Side-chain replacements in a nanobody against a DUF3630 protein

The target is a DUF3630 domain-containing protein from Alteromonadaceae: MQQLTTQSLTEALSLSDNGQLMINLPLPATPLAFTRLCEGLGKVFDQPPTELEWGADRAQARYLLPDMDLLLQAEWLCEAMWLTPSGYTQDYQNATEALQALLCRVANE

The starting nanobody, numbered sequentially rather than by an antibody scheme, is: QVQLVESGGGLVQAGGSLRLSCAASGADSSFELITWFRQAPGKEREFVAAVNLVLNVPTYLPSVKGRFTISRDNAKNTVYLQMSSLKPEDTAVYYCGGNKNWQLFVRSKFKYWGQGTQVTVSS

Computed backbone of the complex, before any changes:
Amino acid sequence: MQQLTTQSLTEALSLSDNGQLMINLPLPATPLAFTRLCEGLGKVFDQPPTELEWGADRAQARYLLPDMDLLLQAEWLCEAMWLTPSGYTQDYQNATEALQALLCRVANE
Amino acid sequence: QVQLVESGGGLVQAGGSLRLSCAASGADSSFELITWFRQAPGKEREFVAAVNLVLNVPTYLPSVKGRFTISRDNAKNTVYLQMSSLKPEDTAVYYCGGNKNWQLFVRSKFKYWGQGTQVTVSS
């Protein structure tokens, strides 16, 4: 089993032009692998995942950051995973601004 | 050769204003994201503001939101950071960094940096 590092997870993120943060990784094959992926992303965002939910063809989790709430969605039929801000502070005018701020913080080395 | 050059730093009293410039030059100077960072003595580099030049979306460190404004002049290929209501804690060397792919900028990291410009805010 390949280890999911903070660096590899961070490098898998890309900002879309429609206000989503794509996770460019293969979809997890098992519920445990999904949990491990969510925990790894929690280290990237410095907040643990919460509200992990499972369905037949989709899964989700949440991250409660100080300035935004993120909803992680995985859909096996679409073969995609992404994050969307389900809410953010009034300091941001839109989801794209919030996600750009998050990524700039994460990219800082 | 691609270069970023900061200018506009200096000494200013608290409550004052400065405008920093980040000018891009060179054969392949089409940046898609320009970001300002700052570094105070003995501290780690801190994100300040960024502008997505493709989507025209600015982003700010919360402690500077409302005081700092990022803007651009496409004709001069220059991004500005207008700093107002300056505080002593804003004292730092300010750097601009560039990324040529706004969607994958974390993967490519900020490889294009200026030399920095000193901002000193006296009480």
């Amino acid at each position: 089993m390949q280890q999911l590092t903070t660096q590899s997870l961070t490098e898998a993120l890309s900002l879309s032009d429609n206000g989503q943060l794509m996770i460019n990784l293969p979809l997890p094959a098992t519920p445990l692998a999904f949990t491990r992926l969510c925990e790894g992303l929690g280290k990237v965002f410095d907040q643990p995942p919460t509200e992990l939910e499972w369905g037949a063809d989709r899964a989700q989790a949440r991250y409660l950051l100080p300035d935004m709430d993120l909803l992680l969605q995985a859909e096996w039929l679409c073969e995609a995973m992404w994050l969307t801000p389900s809410g953010y502070t009034q300091d941001y005018q839109n989801a794209t601004e919030a996600l750009q701020a998050l990524l700039c913080r994460v990219a800082n080395e | 050769q691609v270069q970023l050059v900061e200018s506009g730093g200096g000494l200013v009293q608290a409550g004052g204003s400065l405008r920093l410039s980040c000018a891009a030059s060179g054969a392949d100077s089409s940046f898609e994201l320009i970001t300002w960072f700052r570094q105070a003595p003995g501290k780690e580099r801190e994100f300040v503001a960024a502008v997505n030049l493709v989507l025209n979306v600015p982003t700010y460190l919360p402690s500077v939101k409302g005081r700092f404004t990022i803007s651009r002049d496409n004709a001069k290929n220059t991004v500005y950071l207008q700093m107002s209501s300056l505080k002593p804690e804003d004292t730092a060397v300010y750097y601009c960094g560039g990324n040529k792919n706004w969607q994958l900028f974390v993967r490519s990291k900020f490889k294009y940096w200026g030399q920095g410009t000193q901002v000193t805010v006296s009480s």

Every structure and every effect on binding described here comes from a computer prediction, not a measurement.

The first mutant combines p.Phe31Leu in CDR1 with p.Trp102Ile and p.Val106Lys in CDR3, and it scores below its parent, the starting design. Two aromatic side chains are removed and a charge is added, but neither design has a reliable placement on the target, so contacts cannot explain the difference.

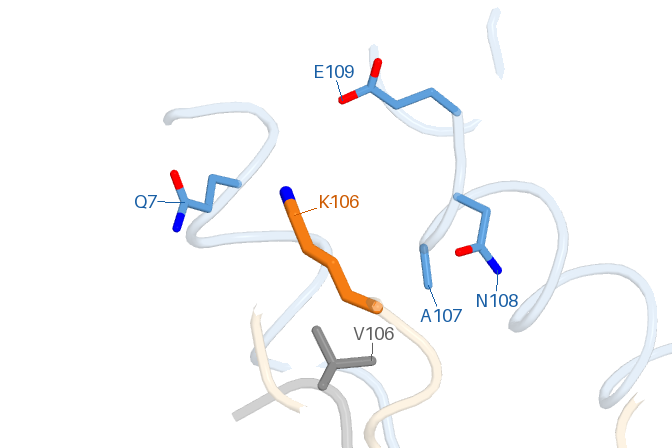
The p.Val106Lys site, overlaid near target Gln7, Ala107, Asn108 and Glu109, with the old side chain gray, the new one orange and target residues blue. Only one of the repeated predictions is pictured each time, with dashes for its possible hydrogen bonds; the discussion ignores those that don't recur across predictions.

With p.Asn52Thr and p.Pro58Val in CDR2 and p.Val106Leu in CDR3, computed binding goes down. The binder's position stays uncertain, and no single replacement can be blamed.

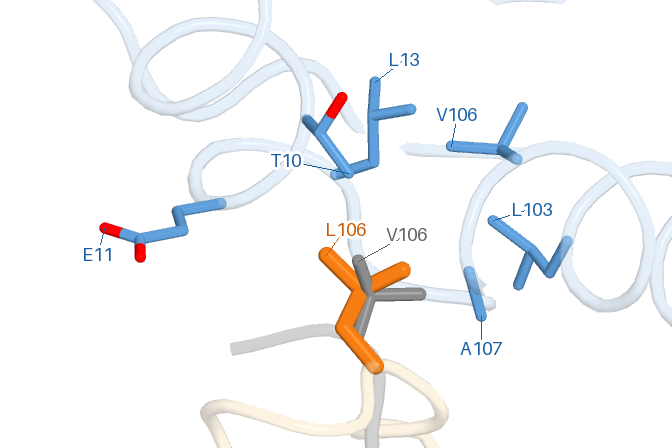
The p.Val106Leu site near target Thr10, Glu11, Leu13 and Ala107.

The lone CDR3 replacement p.Leu104Val underperforms in silico. The side chain stays hydrophobic but gets shorter, with no dependable interface to show why that matters.

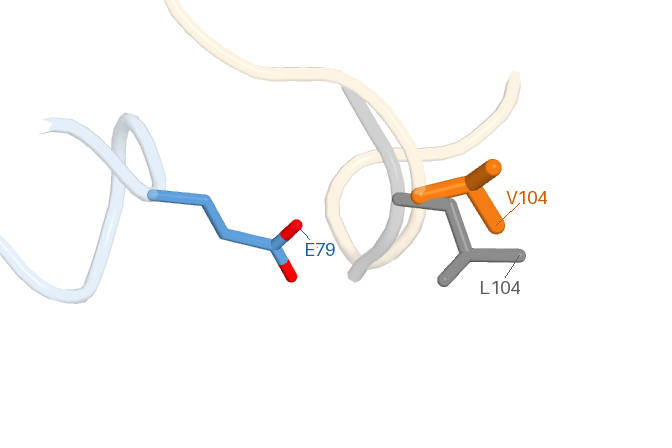
An overlay of p.Leu104Val near target Glu79.

A mutant carrying p.Val54Gly and p.Val57Leu in CDR2 and p.Trp102Pro in CDR3 scores below the parent. Glycine loosens a backbone and proline restricts it, so loop shape may be involved, but the binding mode remains unresolved.

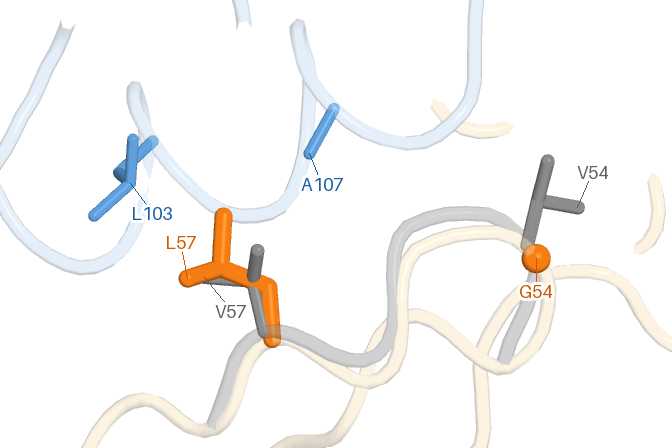
An overlay of p.Val57Leu and p.Val54Gly near target Leu103 and Ala107.

Combining p.Leu55Glu in CDR2 with p.Leu104Arg and p.Phe105Tyr in CDR3 sends computed binding down. All three make the loops more polar, and no clear interface emerges.

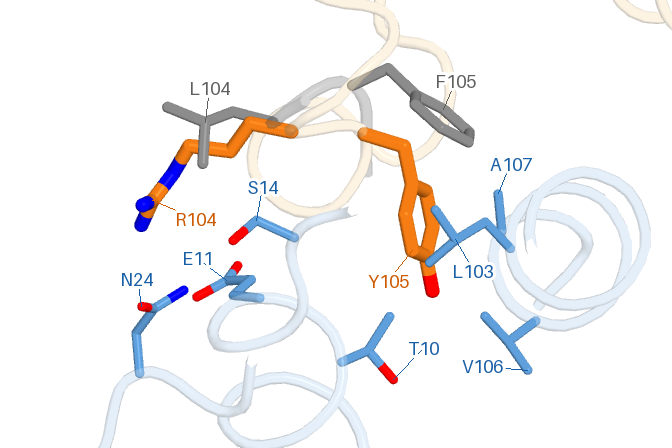
The p.Phe105Tyr and p.Leu104Arg sites near target Thr10, Glu11, Ser14 and Leu103.

The CDR3 pair p.Gln103Thr and p.Phe105Tyr underperforms in silico. One shortens a polar side chain and the other adds a hydroxyl to a ring, again without trustworthy contacts to interpret. The starting design remains the parent.

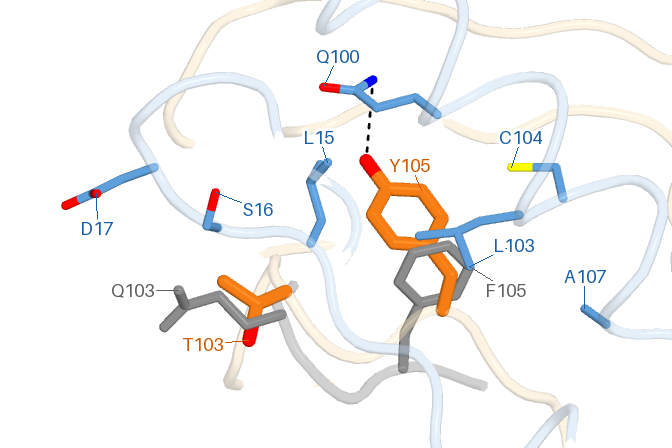
The p.Phe105Tyr and p.Gln103Thr sites near target Leu15, Asp17, Gln100 and Cys104.

With p.Leu33Phe in CDR1 and p.Pro58Asp in CDR2, computed binding goes up sharply, and this mutant becomes the parent. The binder now has a defined place on the target. Its Phe33 lies against Gln100 and Cys104 on a target helix, while its Asp58 grazes target Glu97 and Gln100. A flat ring may cover that helix better than leucine, and removing proline may free CDR2 to fit alongside it. Because the replacements arrive together, the gain belongs to the pair.

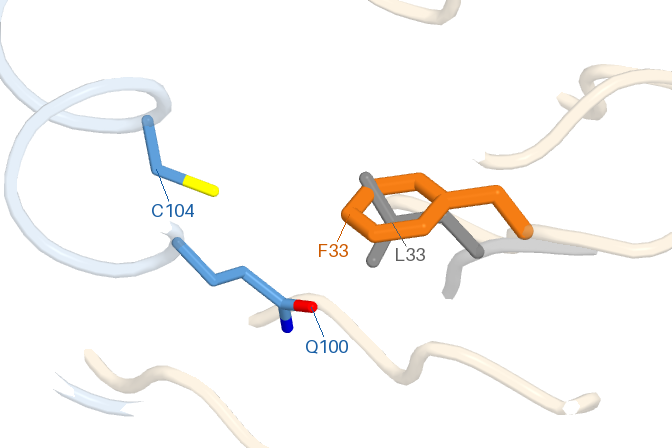
The p.Leu33Phe site with target Gln100 and Cys104.

The next mutant adds p.Val57Ile in CDR2 and p.Leu104Val and p.Lys109Asn in CDR3, and it outperforms the parent in silico. Binder Ile57 keeps valine's packing against target Glu97 and Gln100 and its backbone hydrogen bond to Gln100, and it also reaches target Thr96. Binder position 104 only brushes target Ser14 before and after, and position 109 has no lasting contact in either form. Meanwhile, binder Val106 trades target Leu103 for Glu11. Isoleucine's extra carbon is a plausible source of the gain, though it is not tested alone. All three replacements pass into the new parent.

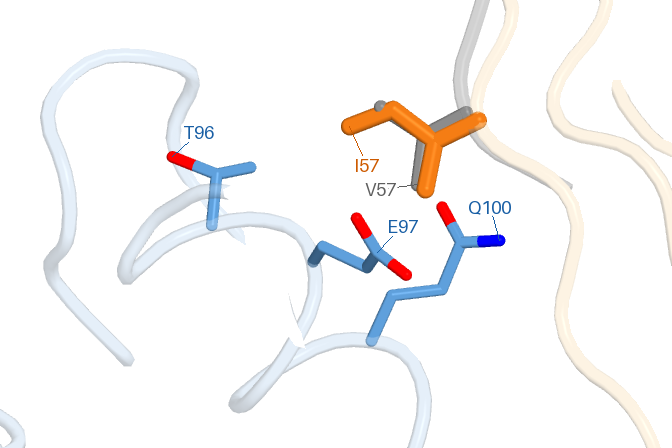
The p.Val57Ile site with target Thr96, Glu97 and Gln100.

On its own, p.Leu55Tyr in CDR2 scores far below the parent. Binder Leu55 makes only light contact with target Asp17 and Thr96, yet with tyrosine the binder can no longer be placed reliably. The space between the target's loop and helix may suit leucine's shape and not a long, rigid ring.

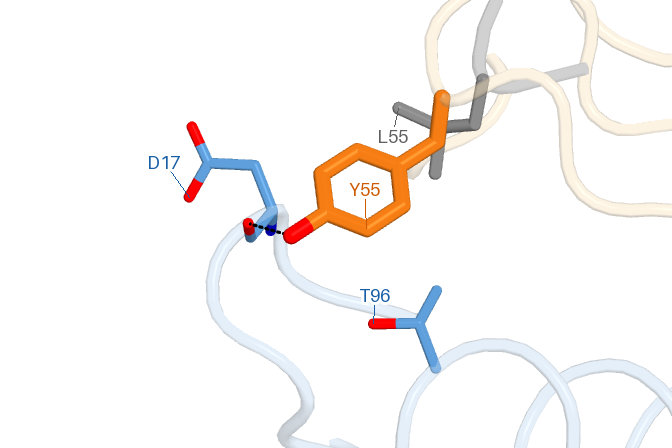
The p.Leu55Tyr site with target Asp17 and Thr96.

Pairing the reversion p.Asp58Pro with p.Val106Lys takes computed binding down steeply. In the parent, binder Asp58 skims target Gln100, and binder Val106 rests against target Thr10, Glu11 and Ala107. The mutant has no settled binding mode, so its contacts cannot apportion the loss.

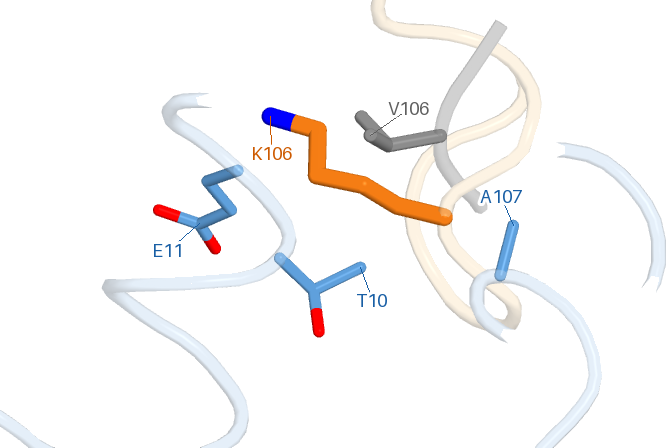
The p.Val106Lys site with target Thr10, Glu11 and Ala107.

Made alone, p.Val106Lys underperforms in silico. Lysine gives up valine's packing against target Thr10 and Ala107 and only grazes Glu11, despite their opposite charges. This patch, where two target helices meet, appears to prefer a compact hydrophobic group to a long charged one. The drop is smaller than in the preceding mutant, which suggests that proline at binder position 58 adds a cost there.

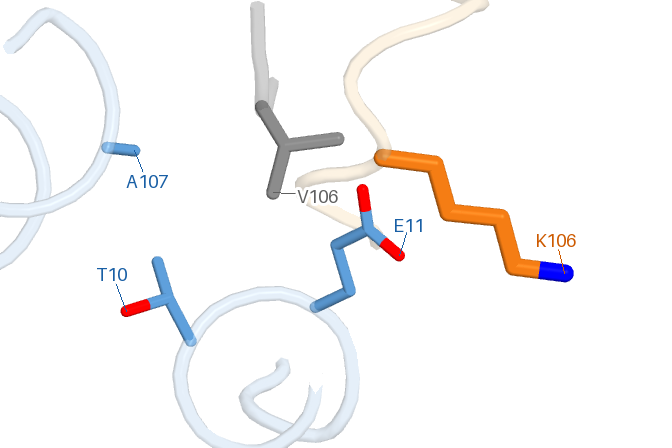
The lone p.Val106Lys replacement with target Thr10, Glu11 and Ala107.

The mutant with p.Ile57His and p.Trp102Ile scores far below the parent. It alters two substantial contacts: binder Ile57 on the target helix at Thr96, Glu97 and Gln100, and binder Trp102 across target Leu15, Ser16 and Asp17. No reliable placement remains. Histidine is more polar than isoleucine, and isoleucine lacks tryptophan's broad face, so either could contribute.

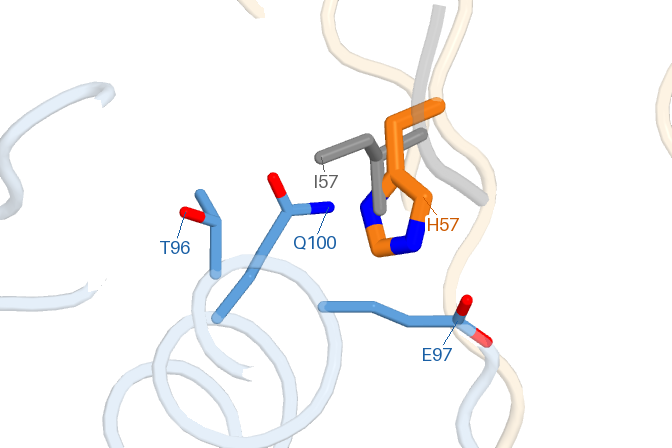
An overlay of p.Ile57His on the parent's pose, with target Thr96, Glu97 and Gln100.

When p.Asp58Pro accompanies p.Trp102Ile, computed binding goes down by a large margin. Binder position 58 still brushes target Gln100, but binder Ile102 holds none of tryptophan's contacts with target Leu15, Ser16 and Asp17. Neighboring binder Gln103 also loses a hydrogen bond to the backbone of target Leu15. The large ring may help hold CDR3 against the target strand, although proline may share the blame.

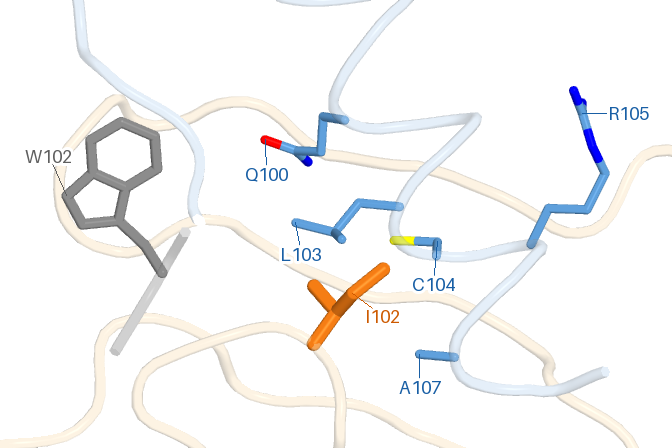
An overlay of p.Trp102Ile near target Gln100, Leu103, Cys104 and Ala107.

Together, p.Glu32Lys in CDR1 and p.Trp102Ile and p.Gln103Val in CDR3 underperform in silico. Binder Lys32 forms a salt bridge with target Asp17, where glutamate has no stable contact. However, binder Ile102 retains only target Leu15. Binder Val103 loses glutamine's packing and hydrogen bonds with Leu15 and merely skims target Leu13 and Ser14. Valine's side chain cannot hydrogen bond, and the new charge pair apparently does not make up for the looser fit along the strand.

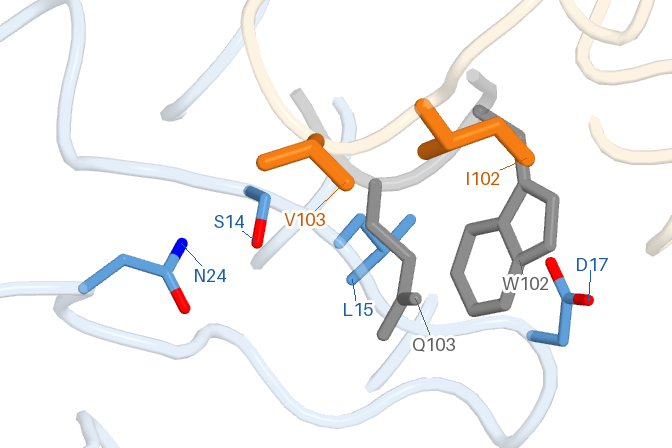
An overlay of p.Gln103Val and p.Trp102Ile with target Ser14, Leu15, Asp17 and Asn24.

A mutant joining p.Ile34Met in CDR1 to p.Val106Lys scores far below the parent. Binder Lys106 lies against target Glu11 but loses Thr10 and Ala107. Neither residue at binder position 34 holds a target contact, so the contacts do not explain why this pair fares worse than lysine alone. Methionine might disturb the nanobody's own packing.

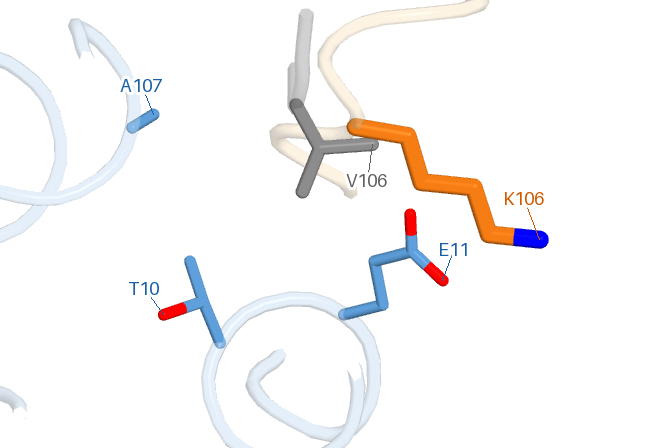
The p.Val106Lys site beside target Thr10, Glu11 and Ala107.

With p.Glu32Lys and p.Val106Lys, computed binding goes down. Binder Lys32 again pairs with target Asp17, and binder Trp102 gains a hydrogen bond to the same residue. Against that, binder Lys106 keeps only target Ala107, binder Phe37 leaves target Asn108, and binder Gln103 loses its hydrogen bonds to target Leu15. Added polar contacts at Asp17 again seem a poor exchange for the parent's CDR3 fit.

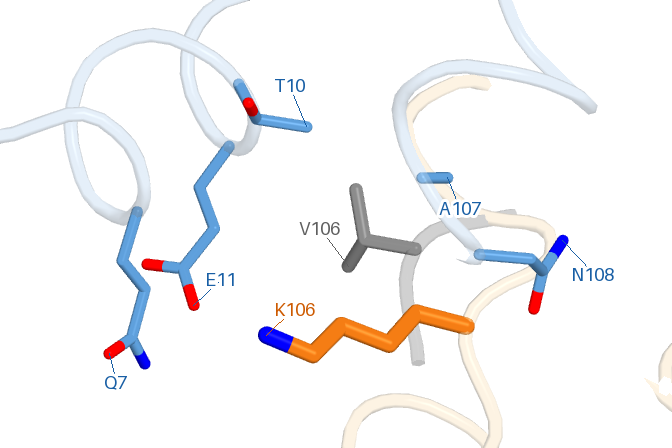
The p.Val106Lys site with target Gln7, Thr10, Glu11, Ala107 and Asn108.

The combination of p.Leu55Thr in CDR2 and p.Phe110Ile in CDR3 scores far below the parent. Both original contacts are light, with binder Leu55 grazing target Asp17 and Thr96 and binder Phe110 brushing target Asn108, yet the mutant has no well-defined position on the target. Threonine is shorter and more polar than leucine. Together with the tyrosine result, this suggests that binder position 55 needs leucine's size and hydrophobicity, though Ile110 could also contribute.

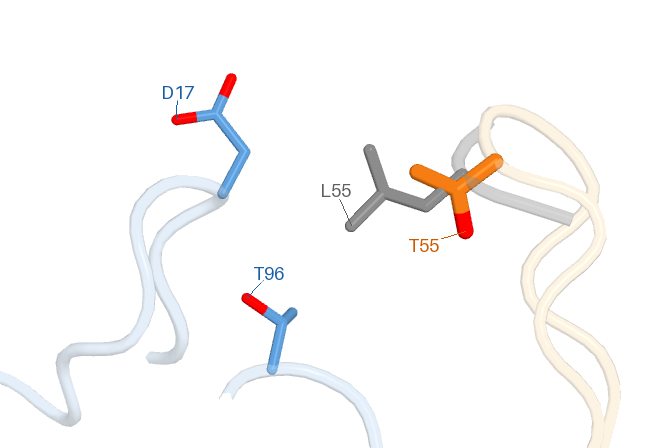
An overlay of p.Leu55Thr on the parent's pose, with target Asp17 and Thr96.

The adjacent replacements p.Gln103Leu and p.Val104Gln underperform in silico. Binder Leu103 rests on target Glu11 instead of bonding to Leu15, and binder Gln104 loses valine's light touch on target Ser14. The whole binder shifts. Its Trp102 leaves target Leu15, Ser16 and Asp17 for a hydrogen bond to the Leu13 backbone, while its Asn52 and Leu55 gain packing against target Gln100 and Leu15, respectively. The shift suggests that glutamine at binder position 103 helps align CDR3 with the strand.

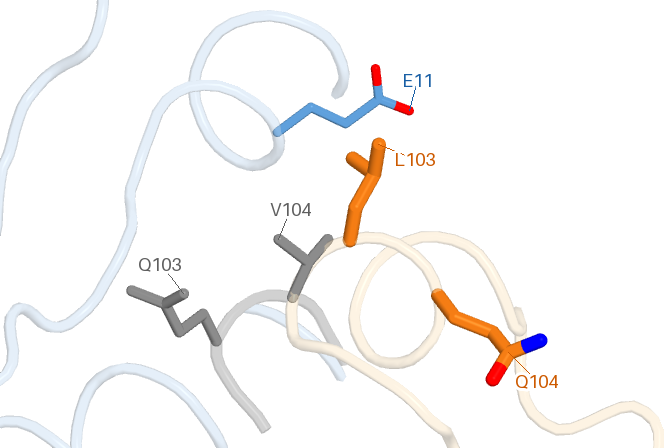
An overlay of p.Gln103Leu and p.Val104Gln with target Glu11.

The single replacement p.Phe110Thr outperforms the parent in silico and is kept. Threonine gives up the ring's faint contact with target Asn108 and makes no lasting one of its own. Nearby, binder Ser108 comes to rest against target Glu11, while binder Val106 leaves that residue and binder Phe37 leaves target Asn108. The benefit therefore looks indirect: a small polar side chain may let this end of CDR3 settle differently.

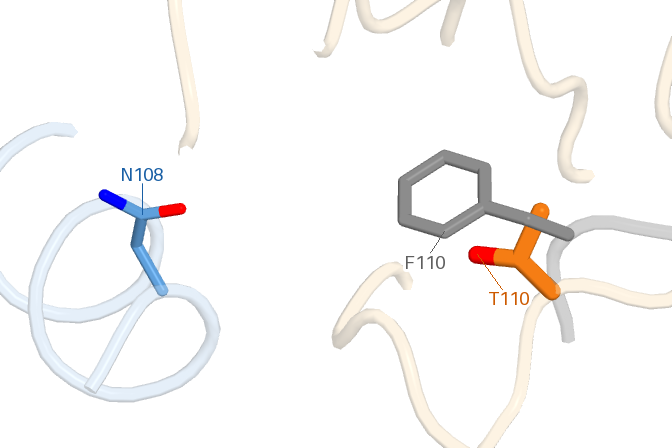
The p.Phe110Thr site with target Asn108.

This last mutant is the best design overall: QVQLVESGGGLVQAGGSLRLSCAASGADSSFEFITWFRQAPGKEREFVAAVNLVLNIDTYLPSVKGRFTISRDNAKNTVYLQMSSLKPEDTAVYYCGGNKNWQVFVRSNTKYWGQGTQVTVSS

It carries p.Leu33Phe, p.Val57Ile, p.Pro58Asp, p.Leu104Val, p.Lys109Asn and p.Phe110Thr. It scores far above the starting design, and its interface is predicted with confidence.

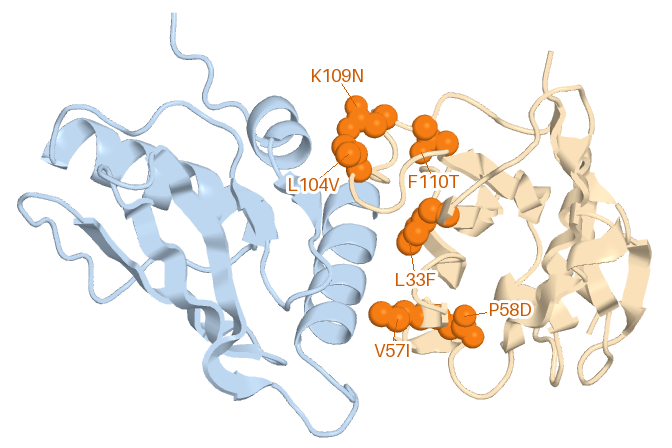
The final complex, with the target pale blue, the binder pale orange and the side chains that differ from the start as orange spheres.

The predictions favor a binder that covers the target helix around Gln100 and Cys104 while holding the strand at Leu15. On the helix, they favor an aromatic ring at binder position 33 and a branched hydrophobic side chain at 57, with aspartate rather than proline at 58, although each of these enters alongside other replacements. Binder Asn52, Thr59 and the Ile57 backbone hydrogen bond to target Gln100, and the binder's framework Phe47 lies against target Cys104. On the strand and adjoining loop, the favored arrangement is a broad tryptophan at binder position 102 and a glutamine at 103 that bonds to the backbone of target Leu15. Binder Phe105 bridges strand and helix, a compact valine at 106 meets target Thr10, and binder Ser108 hydrogen bonds to target Glu11. Leucine is preferred at binder position 55, and a small polar threonine at 110.

The predictions most directly disfavor tyrosine at binder position 55 and lysine at 106. Combined replacements also argue against restoring binder Pro58 or exchanging binder Trp102 and Gln103 for aliphatic residues, and against accepting a salt bridge to target Asp17 in return for CDR3's packing and hydrogen bonds.